Nanobody mutants against an NFACT RNA-binding domain-containing protein

The target is an NFACT RNA-binding domain-containing protein from a viral metagenome: MTFDYIFIIINIMTNFPTIIIGKNAKDNWRILEEACEDDLWFHVKDESSSYVIIENDYKTAITDEDIEEAAQICKQHSKLRDKKRVHINWLPVKYVKKGKMVGQAIMKKEPNTMRV

Starting nanobody, numbered sequentially along the chain: QVQLQESGGGLVQAGGSLRLSCAASGNTSGLGLMGWYRQAPGKERELVASILDTGYAYYADSVKGRFTISRDNAKNTVYLQMNSLKPEDTAVYYCAADSNGSRITMRGRGVEYDYWGQGTQVTVSS

This is the structural model for those sequences.
């Protein structure tokens, strides 16, 4: 579509994606419930952390730099924030379900992983 | 319900330093992002620096290496240390805070800051 071509140019020059940061376990579930299927969900591997969600509105390009920034923010909202080489899992929201305990997440698919 | 008060502006020679402070009062719980914006005459307001409640900071390219943002969460105060000032830094500097604390634009720009200060003038003479 002609809009896809123009959309890519505009996003590179003018717009950055929005992110949403969970404040606590209950808020983590709220932002997950409110997220769209293709939003990107971030969480520290094997540790408690805020959820971080990049909104995917199909109008704003999500770059590798955006993914790295979200992973860094996720790390900063965890007890591993002062450590090096922290592993951050990330997946589209459609592959993330709520677990039994408030704030628990179940990944339905092998996640993408970034070390920050 | 949150009030922001800037201080520390003034007139300074090029190459000099100033330190801005912004104290938040009122119902200050949940201020996850605070920052400084500036507006020169005839220009749009632009981000200078912002800082998350964790201490993670963002800077505009034009001020990196010269300005330092910090915050004291116990005092709900954000600071901007401005070194090596240039005439191009002349502007009204505004403090801003996000009442929600959860939603930001990448590169440290708030989507909608709920609270703004009145501004403090910084003038850098050549």
């Amino acid at each position: 579509m002609t809009f896809d071509y123009i959309f890519i140019i505009i996003n590179i020059m003018t717009n950055f994606p929005t992110i949403i940061i969970g404040k606590n376990a209950k808020d983590n579930w709220r932002i997950l419930e409110e997220a769209c299927e293709d939003d990107l969900w971030f969480h520290v591997k094997d540790e408690s952390s805020s959820y971080v969600i990049i909104e995917n509105d199909y109008k704003t390009a999500i770059t590798d730099e955006d993914i790295e920034e979200a992973a860094q923010i996720c790390k900063q909202h965890s007890k591993l924030r002062d450590k090096k080489r922290v592993h951050i899992n990330w997946l589209p929201v459609k592959y993330v379900k709520k677990g039994k305990m408030v704030g628990q997440a179940i990944m339905k698919k092998e996640p993408n992983t970034m070390r920050v | 319900q949150v009030q922001l008060q800037e201080s520390g502006g003034g007139l300074v020679q090029a190459g000099g330093s100033l330190r801005l402070s912004c104290a938040a009062s009122g119902n200050t719980s949940g201020l996850g992002l605070m920052g400084w914006y500036r507006q020169a005459p005839g220009k749009e307001r632009e981000l200078v620096a912002s800082i998350l409640d964790t201490g993670y900071a963002y800077y505009a390219d034009s001020v990196k290496g010269r300005f330092t943002i910090s915050r004291d969460n116990a005092k709900n105060t954000v600071y901007l240390q401005m070194n090596s000032l240039k005439p191009e830094d002349t502007a009204v500097y505004y403090c801003a805070a996000d009442s929600n604390g959860s939603r930001i634009t990448m590169r440290g720009r708030g989507v909608e800051y709920d609270y703004w200060g009145q501004g403090t003038q910084v003038t850098v003479s050549s």

All structures and binding outcomes here are computed predictions, with no measured affinities behind them.

1. Y58R. In the starting baseline, binder Y58 in CDR2 lies against the target's helical E69 and hydrogen-bonds to it. If tested, this mutant should come out behind the baseline. It has no reliably modelled binding position. Arginine could pair with glutamate in principle, but its flexible chain may be a poor substitute for a ring that supplies both packing and a well-placed hydroxyl.

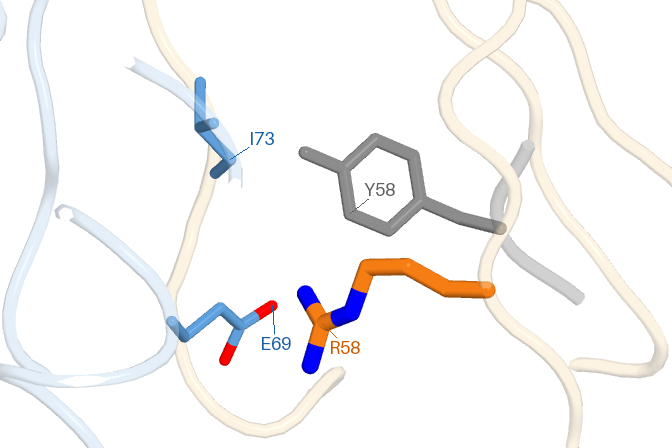
Y58R near target E69 and I73, with the old side chain gray, the new one orange and target residues blue. The close-ups each come from a single predicted structure, whose polar contacts are dashed; a bond that most other predictions lack is treated as absent in the text.

2. R103Y/M106V. In CDR3, R103 touches target T18 and forms a salt bridge with target E55. Binder M106 contacts target F16, P17, I19, I54, D66 and E69, and shares a backbone hydrogen bond with P17. In the complex, this pair is predicted to reduce affinity. Its placement is uncertain. Losing the charge at 103 or adding a branched side chain at 106 could be responsible.

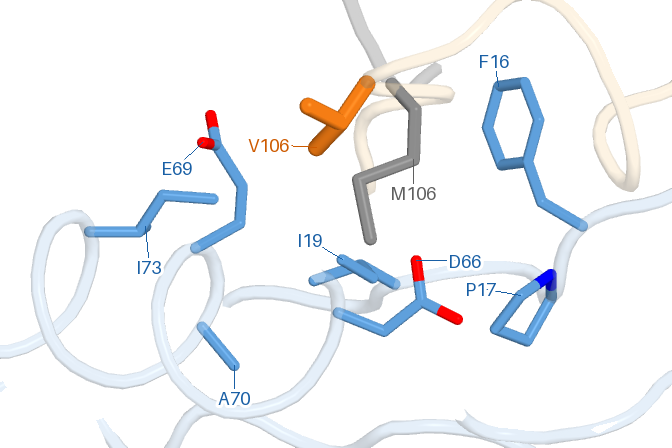
M106V among target F16, P17, I19, D66 and E69.

3. M106A/E112Y. Binder M106 reaches from target P17 and I19 across to D66 and E69, while binder E112, also in CDR3, has no lasting target contact. The model says the pair strengthens the interface, and it becomes the baseline. A106 keeps the backbone bond to P17 and touches only P17 and I19; Y112 stays unengaged. A smaller side chain may seat the loop more easily, or removing a negative charge may suit this acidic site. Neither mutation can be credited alone.

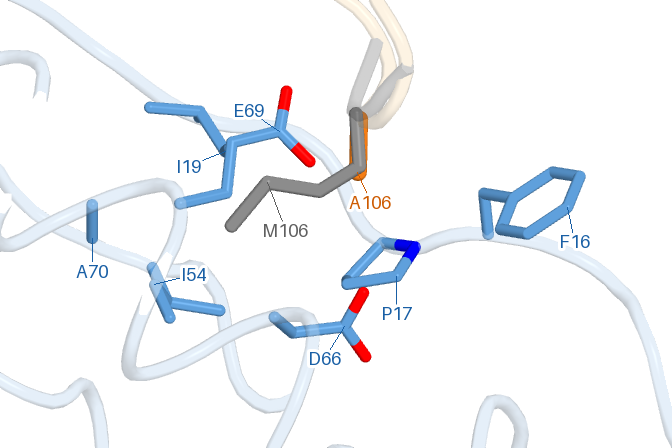
M106A with target F16, P17, I19, I54, D66 and E69.

4. I104V. Binder I104 rests on I19 in a target strand, and their backbones are hydrogen-bonded. The mutant would be expected to trail the baseline in a test. V104 retains both interactions, so the contacts do not explain the result. Valine is one carbon smaller and may fill this hydrophobic spot less completely.

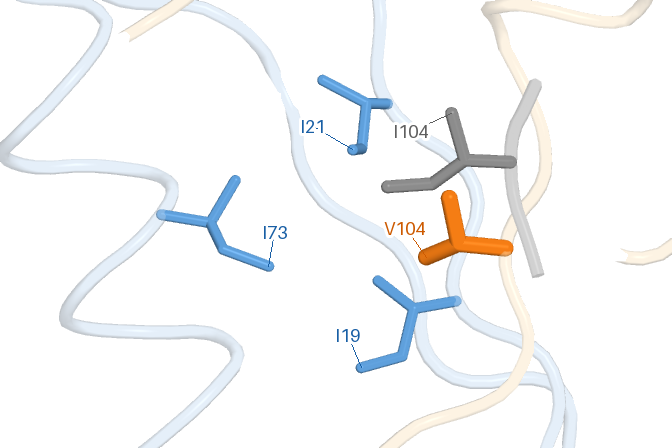
I104V beside target I19, I21 and I73.

5. A106L. Binder A106 sits against target P17 and I19, with its backbone bonded to P17. For the bound nanobody, leucine here is a predicted affinity-reducing change. No dependable arrangement of the complex emerges. Extra hydrophobic bulk close to target D66 and E69 may be less favorable than a methyl group.

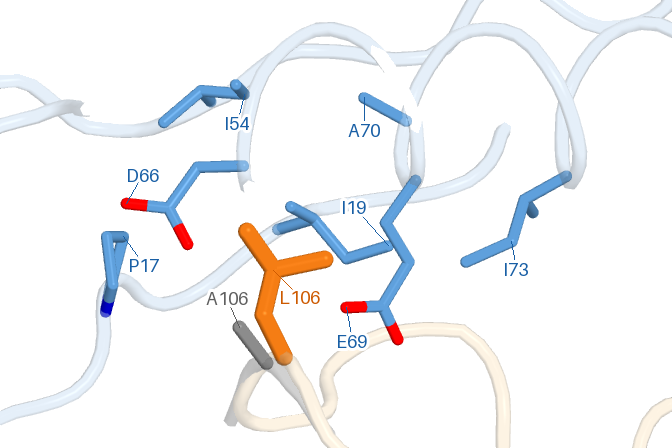
A106L among target P17, I19, I54, D66 and E69.

6. Y56W/Y58G. These CDR2 tyrosines cover a target helix: Y56 lies along Q72, I73 and Q76, and Y58 contacts and hydrogen-bonds to E69. The model says the pair weakens the interface. It cannot place the mutant with confidence. Glycine removes the whole side chain at 58 while tryptophan enlarges the ring at 56, and either could spoil the fit.

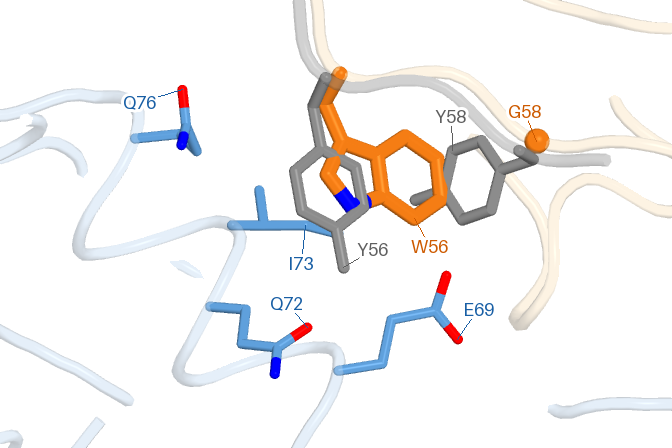
Y56W/Y58G facing target E69, Q72, I73 and Q76.

7. Y56F/G108Y. Binder Y56 contacts target Q72, I73 and Q76, and G108 in CDR3 only grazes target E69. If tested, this mutant should fall behind the baseline. F56 keeps I73 and Q76 but loses Q72, and Y108 merely brushes E69 and I73. Binder N100 gains a backbone hydrogen bond to target K23, but binder Y58 loses E69 and binder T54 stops packing against Q76. The missing hydroxyl or the added ring may loosen CDR2 on the helix.

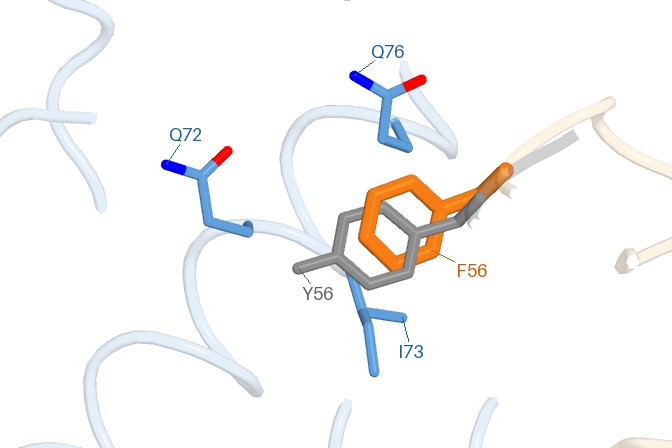
Y56F beside target Q72, I73 and Q76.

8. Y56T. This time the binder tyrosine spanning target Q72, I73 and Q76 is mutated alone. In the complex, the change is computed to lower affinity. The binding position is unresolved. Threonine still has a hydroxyl, but is probably too short to cover the same stretch of helix.

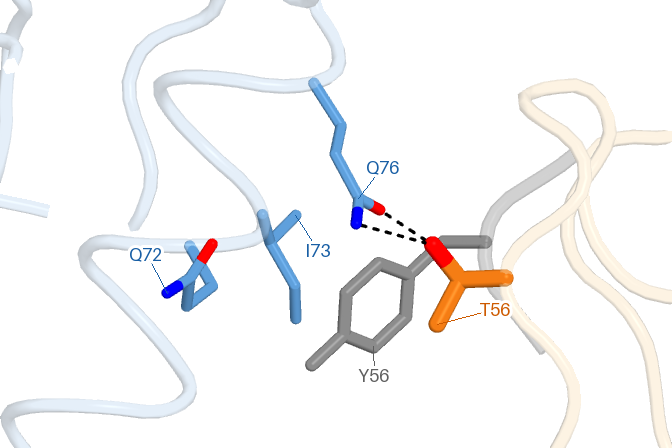
Y56T facing target Q72, I73 and Q76.

9. S102Y. Binder S102 in CDR3 shares a backbone hydrogen bond with I21 in the target strand. The model says tyrosine weakens the interface. Y102 preserves that bond and adds side-chain contact with target I21 and K23, but packing is lost between binder T54 and target Q76, and between binder R107 and target E65. The ring may gain its local contacts by shifting the rest of the binder.

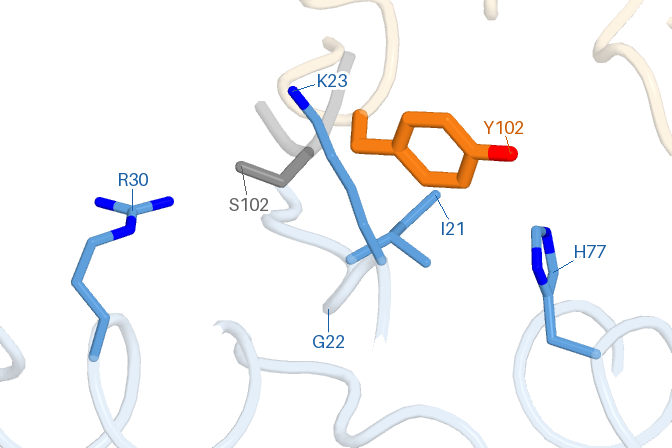
S102Y near target I21, G22, K23, R30 and H77.

10. A106P. Binder A106 provides a methyl group against target P17 and I19 and a backbone hydrogen bond with P17. In a test, the mutant should land far behind the baseline. No trustworthy binding position is found. Proline has no backbone NH to donate and restricts the chain's shape, which probably disrupts the pairing of CDR3 with the target.

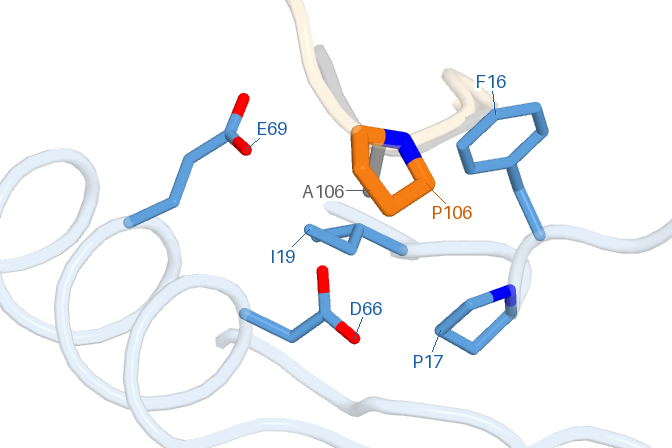
A106P with target F16, P17, I19, D66 and E69.

11. S102L/A106M. These small binder residues hold the backbones of target I21 and P17, respectively, and A106 also touches P17 and I19. For the complex, the double mutation is predicted to be affinity-reducing. Both backbone bonds survive. L102 adds packing against target I21 and K23, and M106 regains target F16, I54, D66 and E69, but binder Y58 no longer packs against E69. The result fits a preference for small side chains at these positions, without showing which matters more.

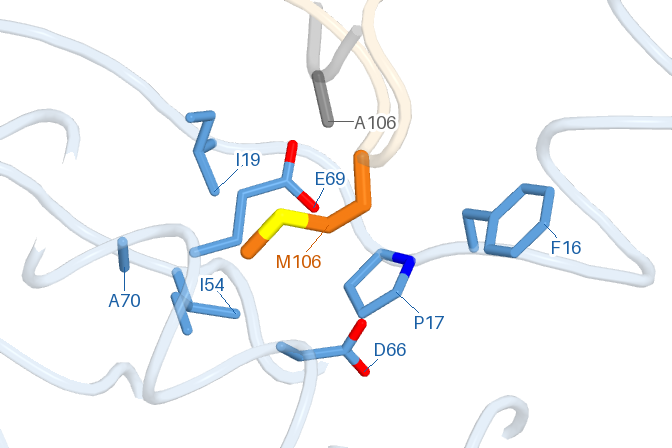
A106M among target F16, P17, I19, I54, D66 and E69.

12. A106L/R107K. Binder A106 contacts target P17 and I19. Its neighbor R107 touches target F16 and E65, forms salt bridges with E65, D66 and E69, and bonds to E69 through its backbone. The model says this pair weakens the interface. L106 finds room here, extending to D66 and E69. K107 keeps F16 and the backbone bond but makes no salt bridges. Binder Y58 also loses E69, and binder T105 loses F16. Arginine's broad guanidinium group probably serves clustered acids better than lysine's amine, though A106L is already unfavorable alone.

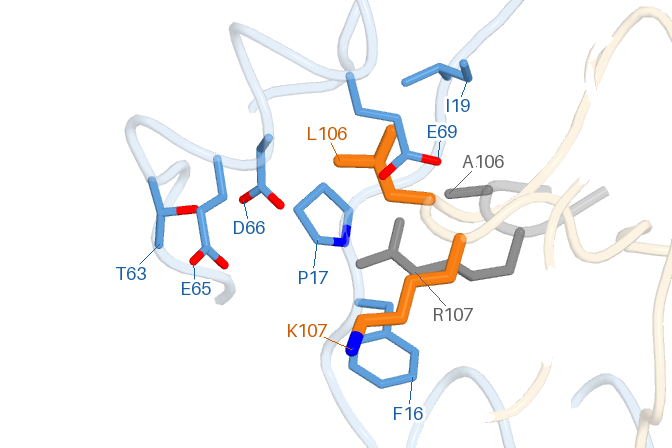
A106L/R107K near target F16, P17, I19, E65, D66 and E69.

13. Y56I. The mutation replaces the binder ring lying across target Q72, I73 and Q76 with a branched aliphatic chain. If tested, it should do less well than the baseline. I56 retains I73 and Q76 but misses Q72, as F56 does in mutant 7. Together with Y56T, this suggests that the partly polar helix surface suits tyrosine's combination of reach, flat ring and hydroxyl.

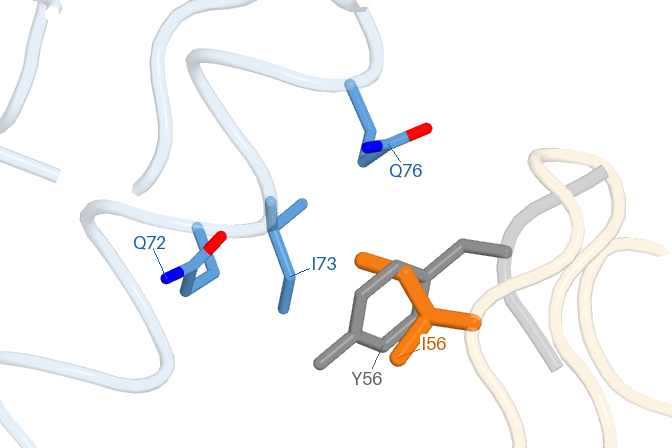
Y56I beside target Q72, I73 and Q76.

14. T105Q. Binder T105 in CDR3 leans against F16 in a target loop. In the complex, glutamine is a predicted affinity-enhancing change, and it joins M106A/E112Y in the baseline. Q105 makes only glancing contact with target F16, P17 and T18, while binder A106 now packs against F16. The benefit may be indirect, with removal of threonine's branch letting the neighboring backbone settle closer.

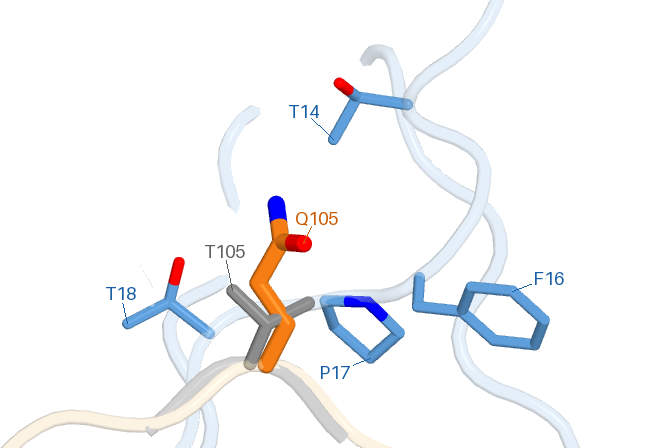
T105Q near target T14, F16, P17 and T18.

15. L52I/R109L. Binder L52 in CDR2 just brushes target I21, and R109 in CDR3 rests on target F16. The model says the pair leaves the interface about as strong, so the baseline stays. I52 grazes target H77 and L109 keeps F16. Target E69 gains packing from binder Y56 and a backbone hydrogen bond from binder G108, but loses its Y58 hydrogen bond and R107 salt bridge. Binder A106 also leaves F16. The gains and losses may roughly cancel.

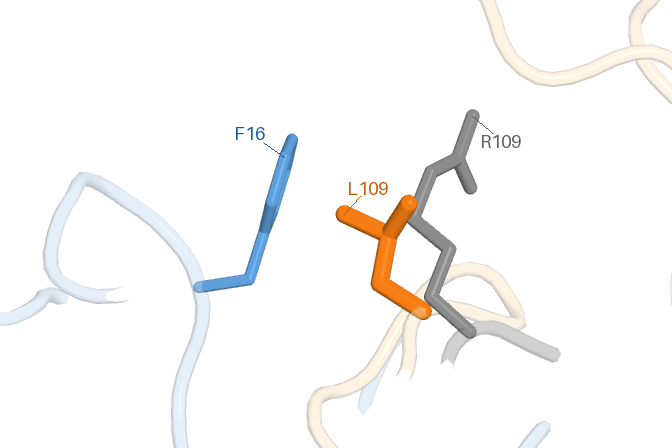
R109L beside target F16.

16. G30L. Binder G30 lies in CDR1 and has no persistent contact with the target. If tested, the mutant should come out about level with the baseline, and it is not carried forward. L30 does not engage the target either, so the added hydrophobic group probably has little to contribute.

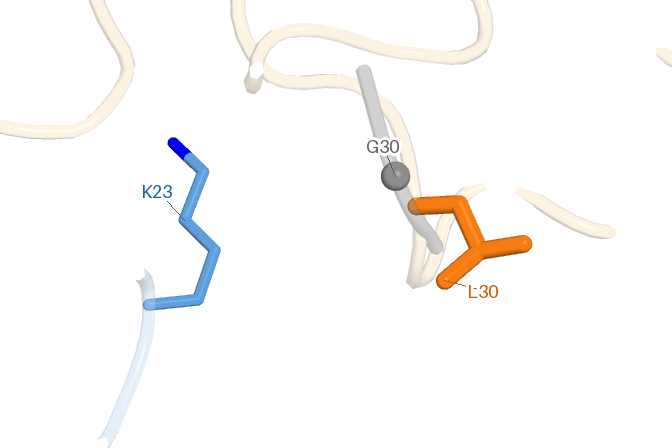
G30L with target K23.

17. T54K. The backbone of binder T54 in CDR2 hydrogen-bonds to target Q76 and R81, and the residue packs against target H77. For the bound nanobody, lysine is predicted to enhance affinity, and this mutant becomes the baseline. K54 keeps the Q76 bond and H77 packing, loses the R81 bond and forms no salt bridge. These contacts do not account for the gain, although the longer chain may lie more comfortably against H77.

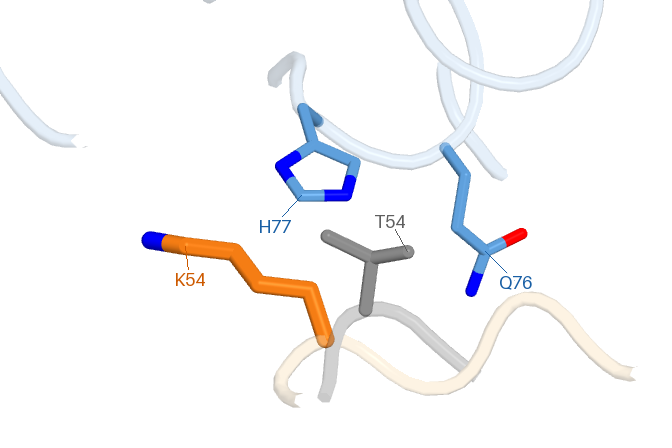
T54K beside target Q76 and H77.

The best design carries T54K/T105Q/M106A/E112Y. It is predicted to bind far better than the starting nanobody, with a confidently modelled interface.

Final sequence: QVQLQESGGGLVQAGGSLRLSCAASGNTSGLGLMGWYRQAPGKERELVASILDKGYAYYADSVKGRFTISRDNAKNTVYLQMNSLKPEDTAVYYCAADSNGSRIQARGRGVYYDYWGQGTQVTVSS

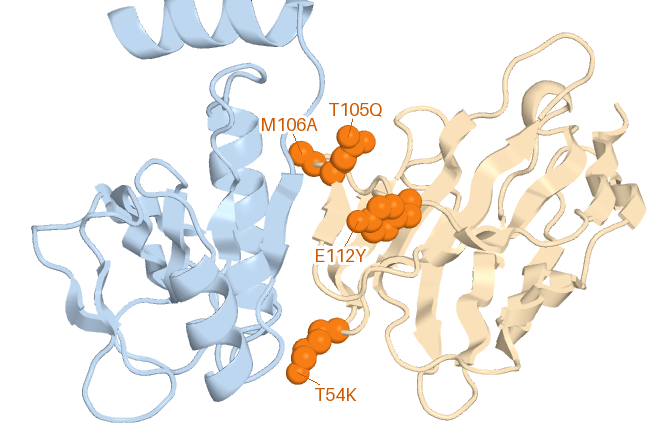
The whole final complex, with the target pale blue, the binder pale orange and the side chains that differ from the start as orange spheres.

The predictions favor a CDR3 that pairs its backbone with the target, joining binder S102, I104 and A106 to target I21, I19 and P17. They prefer small side chains at 102 and 106, with isoleucine over valine at 104. Added bulk at 102 or 106 is disfavored even when it makes new contacts, and proline at 106 is especially costly. Glutamine is preferred to threonine at 105, despite little direct contact.

On the target's acidic patches, the models support keeping binder R107 against E65, D66 and E69, and binder R103 against E55, although neither arginine is mutated alone. Target F16 is covered by binder R107 and R109, and leucine appears able to supply the contact at 109.

Along the target helix, the predictions favor tyrosine at binder 56 for Q72, I73 and Q76, tyrosine at 58 for E69, and lysine at 54 beside Q76 and H77. Binder L52 adds hydrophobic packing against target I21 and I73. The CDR2 changes to avoid are replacements of either tyrosine, since every mutant that makes one is predicted to bind more weakly.